The starting design was a 125-residue nanobody (VHH) modelled against a largely helical surface of the ribosomal protein L7Ae/L30e/S12e/Gadd45 from Peptococcaceae.

Target sequence: MLQPMYQLLGLACRAGKLVSGDLAVKDAVAGGKGKLLLIAGDCSERTSNNFKQLALKYKIPLLECSTKADLGGSIGKTPRSVAVVIGDDFAQGVLKAAENGGVSVVKL

Starting nanobody sequence: QVQLVESGGGVVQPGRSLRLSCAASGSLSSLDIIGWYRQAPGKQRELVASIINIADITNYADSVKGRFTISRDNSKNTMYLQMNSLKPEDTAVYYCYAKKVGDDLSDPGNQEIYWGQGTQVTVSS

The two are predicted to dock like this:
Amino acid sequence: MLQPMYQLLGLACRAGKLVSGDLAVKDAVAGGKGKLLLIAGDCSERTSNNFKQLALKYKIPLLECSTKADLGGSIGKTPRSVAVVIGDDFAQGVLKAAENGGVSVVKL
Amino acid sequence: QVQLVESGGGVVQPGRSLRLSCAASGSLSSLDIIGWYRQAPGKQRELVASIINIADITNYADSVKGRFTISRDNSKNTMYLQMNSLKPEDTAVYYCYAKKVGDDLSDPGNQEIYWGQGTQVTVSS
Repeated sequence: MLQPMYQLLGLACRAGKLVSGDLAVKDAVAGGKGKLLLIAGDCSERTSNNFKQLALKYKIPLLECSTKADLGGSIGKTPRSVAVVIGDDFAQGVLKAAENGGVSVVKL
Repeated sequence: QVQLVESGGGVVQPGRSLRLSCAASGSLSSLDIIGWYRQAPGKQRELVASIINIADITNYADSVKGRFTISRDNSKNTMYLQMNSLKPEDTAVYYCYAKKVGDDLSDPGNQEIYWGQGTQVTVSS
């Protein structure tokens, strides 16, 4: 059950603690702000590999969501391949919700 | 607008317990996130525990899992942090906090954050 995770992503977005889109996410992570990366399960292998490598480089946990449509829809936007959560309390909440829903987390 | 007032801090020996309280001037159930941060001397403020209402989720920092419990009593507009098996590393000023997030997804940064003034917890022999 992933509904609580997507509700939290929407809350984080409204709070200004989530950015989406390839360039914006890379910028936030390189600027030291990223707390949790999200990638859509139906994004291209290239996109998936690029952001998995980014997560490893900056030691940010990573979650794989179901689809681009689900990720984008949770934040009131068109389909999105990638997002990053910036706030600590939002990131820990999303991680907890994902664990409760049985989603695998890549830590470190 | 919400005001938060912490109480219950003090000096205790290692292994002992303390219970912090945070009284709110408004309804805790109308807030999106409530919880506790702490700040040790020379360190950045760190998240200790939080309750996230929309997802019915309670979080703890790894360093306090199994020892600390966050709870609330909505009838008293008060939240609590039960701190068991205290260690010298838990020495810090503890702040309760709360967040209210706006409903408009197109207006990012629409949140209000409320902080208490802090209560000192010192764990030493």

All structures and effects described here were computational predictions, not measurements, and real binding may differ. Numbering is sequential along each chain rather than by an antibody scheme, and residues belong to the binder unless marked as the target's.

In CDR1, Asp32 lay against target Leu11 and Ile33 against target Phe90. In CDR2, Ile52 met target Leu8, Ile54 target Gln7, Ile57 target Lys96 and Ala97, and Asn59 target Gln92. Framework Leu47 rested on target Asp89, which also formed a hydrogen bond with Tyr97 and a salt bridge with Lys99, both of CDR3. Further along that loop, Val101, Gly102, Asp103 and Leu105 gathered around target Arg14, and Gln111 touched target Ala15. Each mutant was made from and compared with the reference, the best design up to that point.

With I54Q/V101W/D103E, predicted affinity fell sharply, and no reliable complex was obtained. In the reference, Val101 sat against target Leu11, Arg14 and Ala15, where tryptophan may have been too bulky. The other replacements lengthened the acidic side chain paired with target Arg14 and made the contact with target Gln7 polar, so the cause could not be isolated.

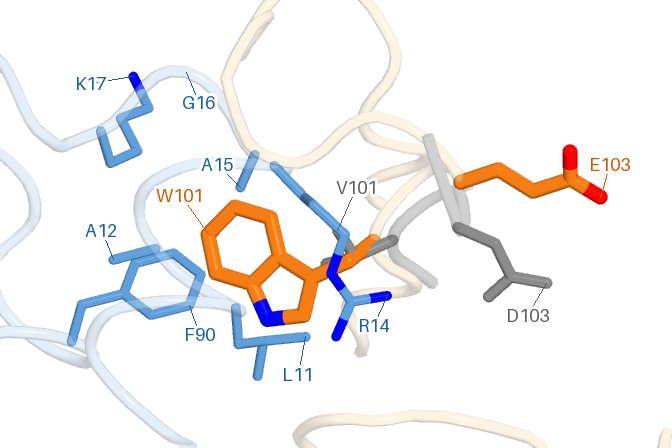
V101W and D103E are shown near target Leu11, Arg14 and Ala15, overlaid on the reference pose, with old side chains gray, new ones orange and target residues blue. In every panel, a dashed line is a polar contact in that particular model; the discussion ignores those that don't recur across predictions.

K99L/L105D greatly reduced modelled engagement of the target and left the binder's position uncertain. Leucine could not reproduce the salt bridge from Lys99 to target Asp89, while aspartate replaced the hydrocarbon that Leu105 had laid against target Arg14. A negative charge near that arginine apparently did not compensate.

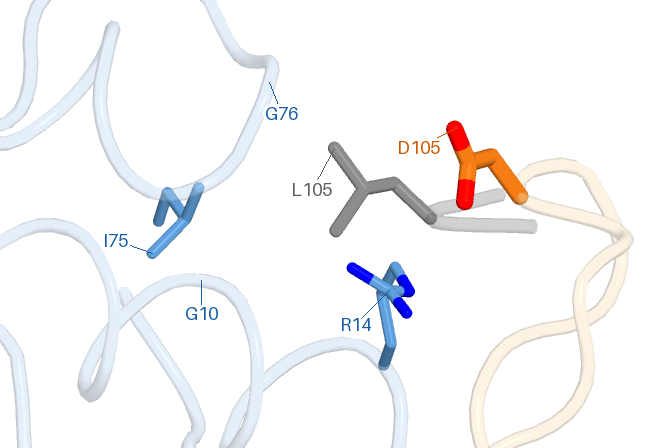
L105D is shown with target Gly10, Arg14, Ile75 and Gly76.

When S50Y/A55F/K99H was made, recognition of the target was predicted to deteriorate severely, with no dependable pose. Ser50 and Ala55 of CDR2 had only grazed target Asp89 and Pro4, respectively, and both became aromatic. Histidine, shorter than lysine and mostly uncharged, was probably a poor partner for target Asp89, although crowding by either new aromatic ring could not be excluded.

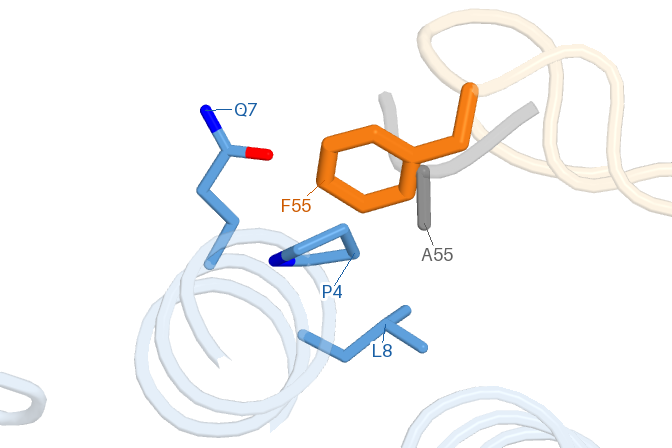
A55F is overlaid on the reference pose beside target Pro4, Gln7 and Leu8.

With K99P/L105S, computed affinity dropped steeply, and the binder could not be placed with confidence. Proline removed the charge facing target Asp89 and may have distorted the CDR3 backbone. Serine offered little of the surface with which Leu105 had covered target Arg14.

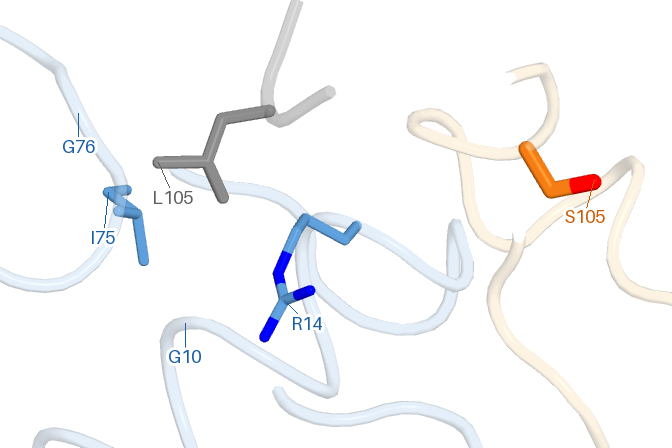
L105S is overlaid on the reference pose near target Arg14 and Ile75.

Predicted engagement for I54N/I57D/P108D was far below that of the reference, and no clear binding mode emerged. Two CDR2 isoleucines that had packed on the target became polar, while Pro108, at the fringe of target Cys13 and Arg14, became acidic. Although aspartate can pair with lysine, the surface at target Lys96 and Ala97 may have been better served by nonpolar Ile57.

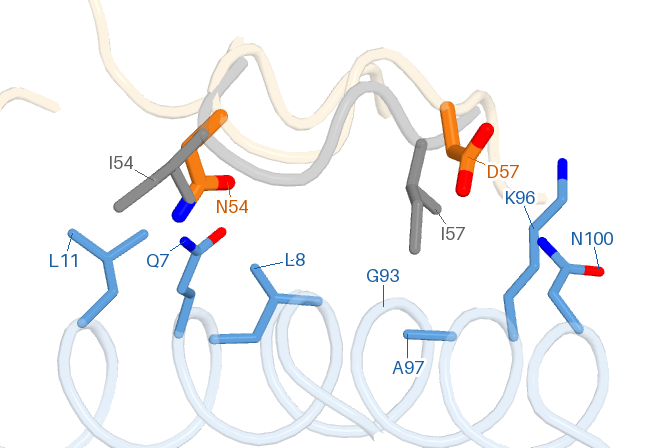
I57D and I54N are shown with target Gln7, Leu8, Lys96 and Ala97.

Once I33T/L105M was introduced, modelled recognition deteriorated markedly and the pose became unreliable. Threonine put a hydroxyl where Ile33 had met the aromatic target Phe90, and flexible methionine replaced the branched leucine on target Arg14. Either modest change could have loosened the packing.

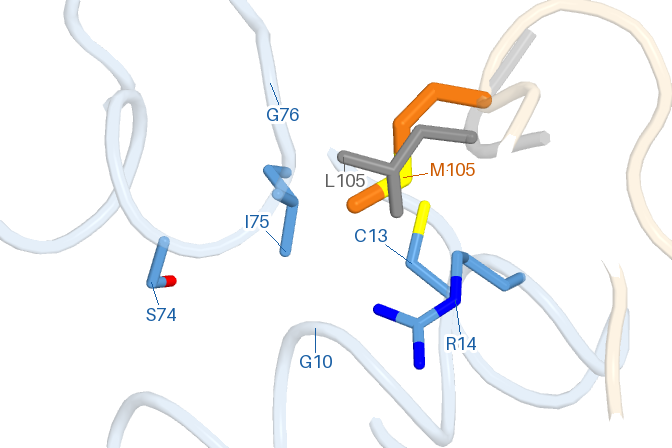
L105M is shown among target Cys13, Arg14, Ser74 and Ile75.

With V101L/D103K, expected affinity fell a long way, leaving no trustworthy structure. Lysine reversed the charge that had paired with target Arg14, plausibly turning attraction into repulsion. Leucine simultaneously added bulk where Val101 had fitted against target Leu11 and Ala15.

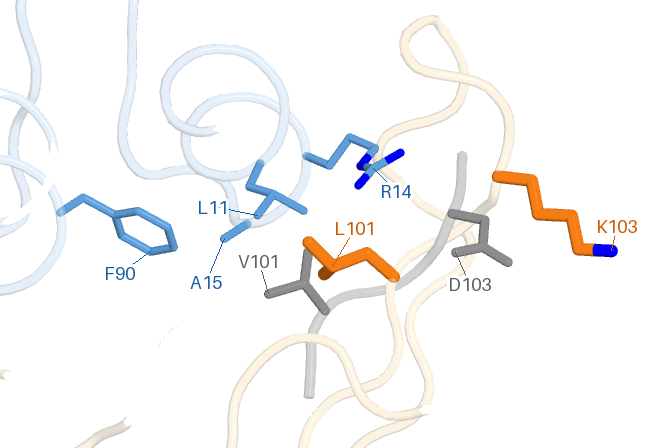
V101L and D103K are shown with target Leu11, Arg14, Ala15 and Phe90.

T58N/Y97N/D104S reduced predicted engagement, although a pose was retained. Asn97 lost both the hydrogen bond and the packing that tyrosine had made with target Asp89, probably because it was too short, and Gln111 left target Ala15. Asn58 skimmed target Lys96 as threonine had, and Ser104 gained only a glancing contact with target Arg14. New packing by Leu105 on target Cys13 and Ile75, and by Pro108 on target Arg14, did not offset the losses.

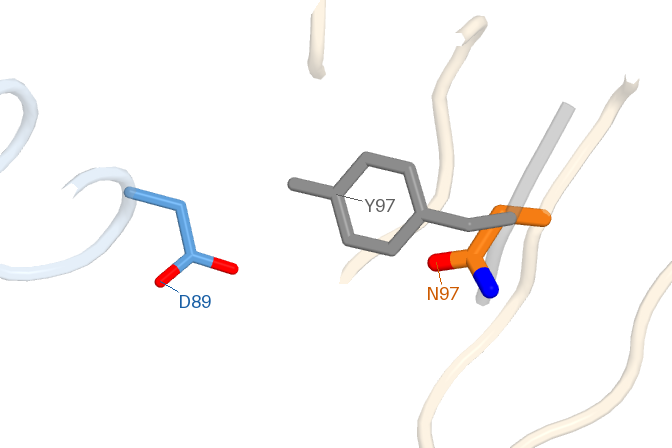
Y97N is shown beside target Asp89.

When I52T/N59G/V101R was made, computed recognition worsened drastically, and the complex was poorly defined. The CDR2 replacements shrank the side chain on target Leu8 and removed the one on target Gln92. Arginine at position 101 brought a long cation next to target Arg14, where both size and charge were likely liabilities.

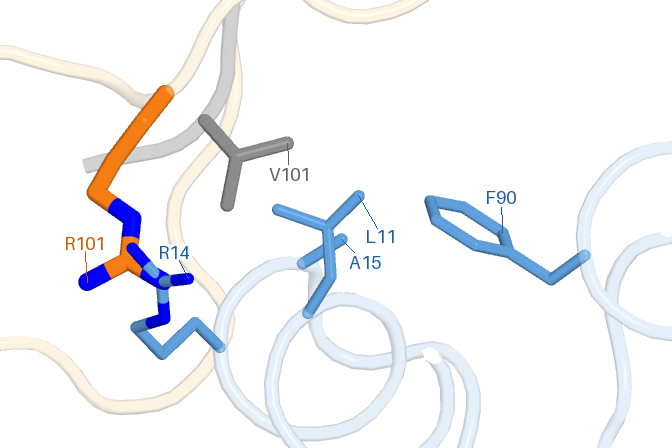
V101R is overlaid on the reference pose with target Leu11, Arg14 and Ala15.

With V101L/N110D, predicted affinity again fell sharply, without a credible pose. Asn110 had scarcely reached target Arg14, whereas Val101 lay closely against it and its neighbours. This second result with leucine suggested little room at position 101, though the added charge at position 110 may have contributed.

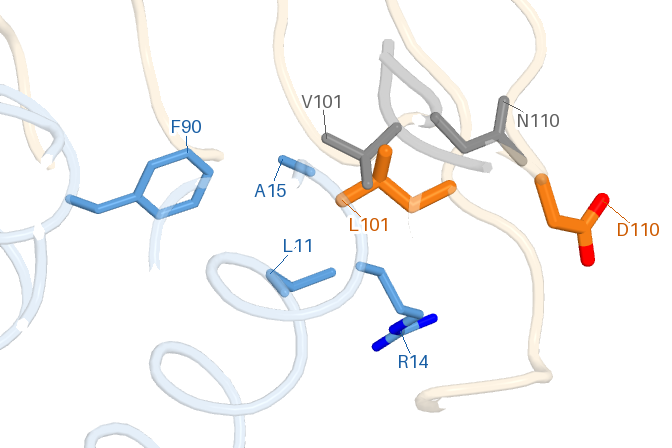
V101L and N110D are shown near target Leu11, Arg14 and Ala15.

Modelled engagement for A55V/K99I/N110L was lower than for the reference. Val55 packed on target Pro4, which alanine had only brushed, and position 110 remained marginal to target Arg14. However, Ile99 hardly reached target Asp89, and Ile54 lost its packing on target Gln7. The missing salt bridge was a plausible cause, although here a pose survived without it.

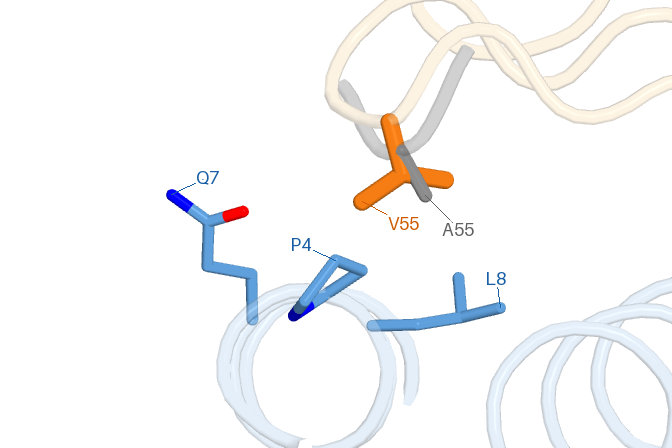
A55V is shown with target Pro4, Gln7 and Leu8.

After I57D/Y97W, recognition was expected to deteriorate greatly, and the binder had no well-defined placement. Aspartate again replaced the nonpolar contact with target Lys96 and Ala97. Tryptophan kept position 97 aromatic but was larger and lacked the tyrosine hydroxyl suited to bonding with target Asp89.

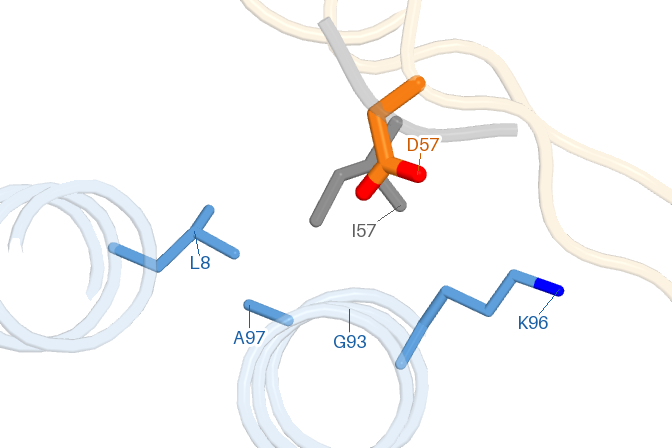
I57D is overlaid on the reference pose near target Gly93, Lys96 and Ala97.

With V101T/D104E, computed affinity fell heavily and the pose was again uncertain, so the starting design remained the reference. Asp104 had made no lasting target contact. Threonine closely matches valine in shape, which suggested that polarity was unwelcome beside target Leu11 and Ala15, although an effect of Glu104 on the loop remained possible.

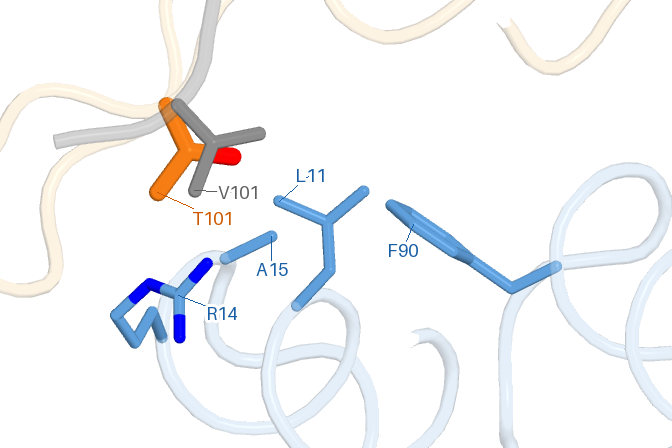
V101T is shown with target Leu11, Arg14, Ala15 and Phe90.

A55F/Q111E improved predicted engagement, and this mutant became the reference. Where alanine had barely reached target Pro4, Phe55 spread across target Pro4, Gln7 and Leu8. Glu111 kept the contact with target Ala15 and added a salt bridge to target Lys17, which neutral glutamine could not form. Elsewhere, Ile33 gained packing on target Asp89 and Ile52 on target Gly93, Thr58 formed a backbone hydrogen bond with target Lys96, and Ile54 eased off target Gln7. Either replacement could have supplied the gain. The earlier result for S50Y/A55F/K99H was therefore probably not due to phenylalanine alone.

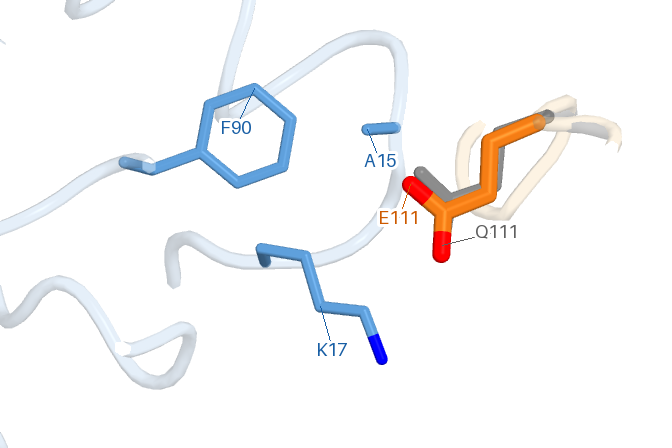
Q111E is shown with target Ala15, Lys17 and Phe90.

When S50I/I54E/N59Q was added, modelled recognition improved, and all three replacements were carried forward. Ile50 packed against target Asp89, which serine had only grazed, and the longer Gln59 reached target Lys96 as well as target Gln92. Glu54 made no stable contact, giving up the faint ones isoleucine had retained with target Gln7 and Leu8. Fuller packing at positions 50 and 59 may have outweighed the loss of the backbone hydrogen bond between Thr58 and target Lys96.

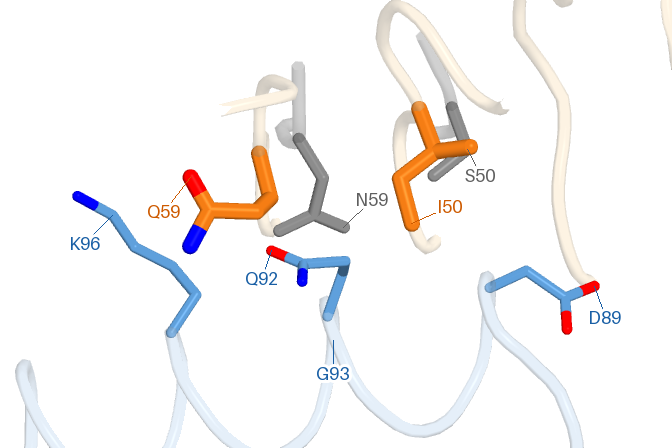
N59Q and S50I are shown with target Asp89, Gln92, Gly93 and Lys96.

With L31M/I50S/Q59N, predicted affinity fell, and the reference was kept. The two reversions withdrew the packing on target Asp89 and Lys96, and Lys99 lost a contact with target Phe90. Position 31 in CDR1 had no steady partner as either leucine or methionine. This supported a contribution from Ile50, Gln59 or both.

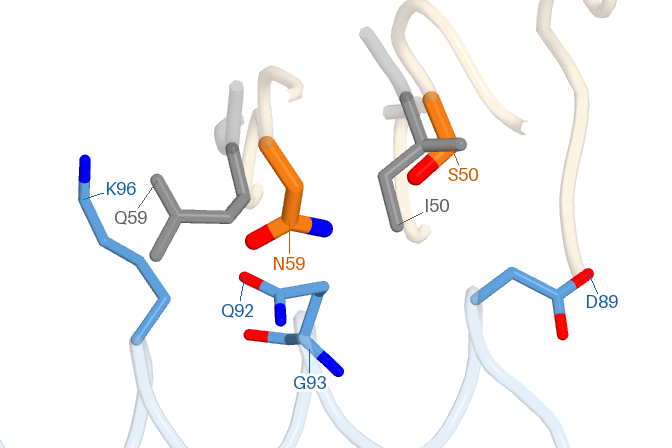
Q59N and I50S are shown near target Asp89, Gln92 and Lys96.

Computed engagement for I50F/Y97E/G102N was much reduced relative to the reference. Phe50 still packed on target Asp89 and also met target Gln92, but Glu97 replaced the hydrogen bond to that aspartate with a nearby, presumably repulsive, negative charge. Asn102 lost the backbone hydrogen bond to target Arg14, perhaps because the loop needed glycine's flexibility. Packing of Ile33 on target Asp89 and of Lys99 on target Phe90 also disappeared.

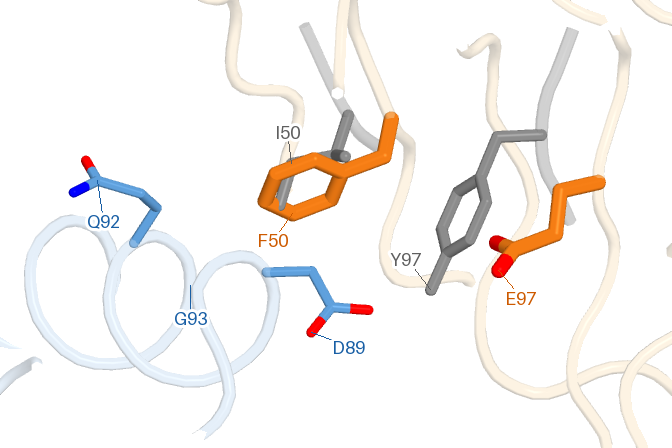
I50F and Y97E are shown with target Asp89, Gln92 and Gly93.

When L31M/E112K was made, recognition was predicted to improve, and both replacements were retained. Neither position 31 in CDR1 nor position 112 in CDR3 touched the target steadily before or after, so their contacts did not explain the gain. An indirect effect on loop shape or overall charge was possible.

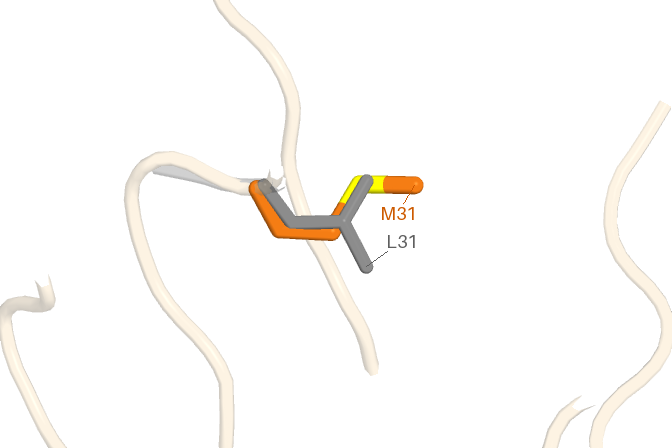
L31M is shown with no target residue close enough to be drawn.

This mutant was the best design overall. It carried L31M/S50I/I54E/A55F/N59Q/Q111E/E112K, had a confidently modelled interface and was predicted to bind far better than the starting design.

Final nanobody sequence: QVQLVESGGGVVQPGRSLRLSCAASGSLSSMDIIGWYRQAPGKQRELVAIIINEFDITQYADSVKGRFTISRDNSKNTMYLQMNSLKPEDTAVYYCYAKKVGDDLSDPGNEKIYWGQGTQVTVSS

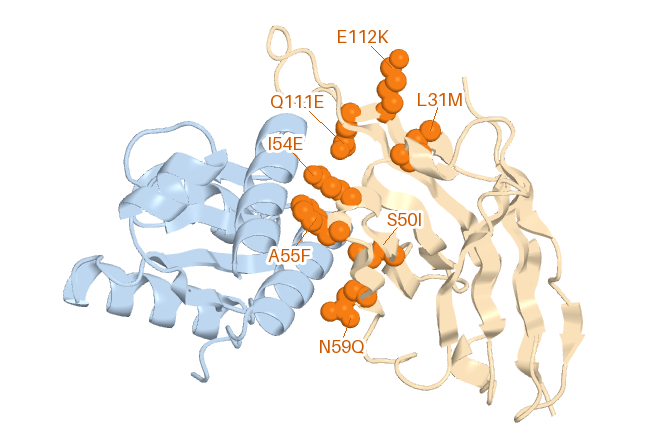
The final complex is shown with the target in pale blue, the binder in pale orange and side chains that differ from the start as orange spheres.

Taken together, the predictions favored a binder that matched the target's charged residues and packed closely around them, although no replacement was tested alone. Target Asp89 was best served by a hydrogen-bonding tyrosine at position 97 and a positive lysine at 99, surrounded by aliphatic Ile33, Leu47 and Ile50. Target Arg14 was held by small, nonpolar Val101, acidic Asp103 and hydrophobic Leu105, with backbone hydrogen bonds from Gly102 and, in the final design, Gly109. The better designs also placed an acid at position 111 opposite target Lys17, an aromatic ring at 55 over target Pro4, Gln7 and Leu8, and a long amide at 59 spanning target Gln92 and Lys96, while keeping nonpolar Ile52 and Ile57.

The predictions disfavored every mutant that replaced Tyr97, Lys99, Val101, Asp103 or Leu105, even conservatively. They also argued against placing like charges beside target Asp89 or Arg14, and against exchanging the nonpolar packing at positions 33, 50, 52 and 57 for small polar side chains.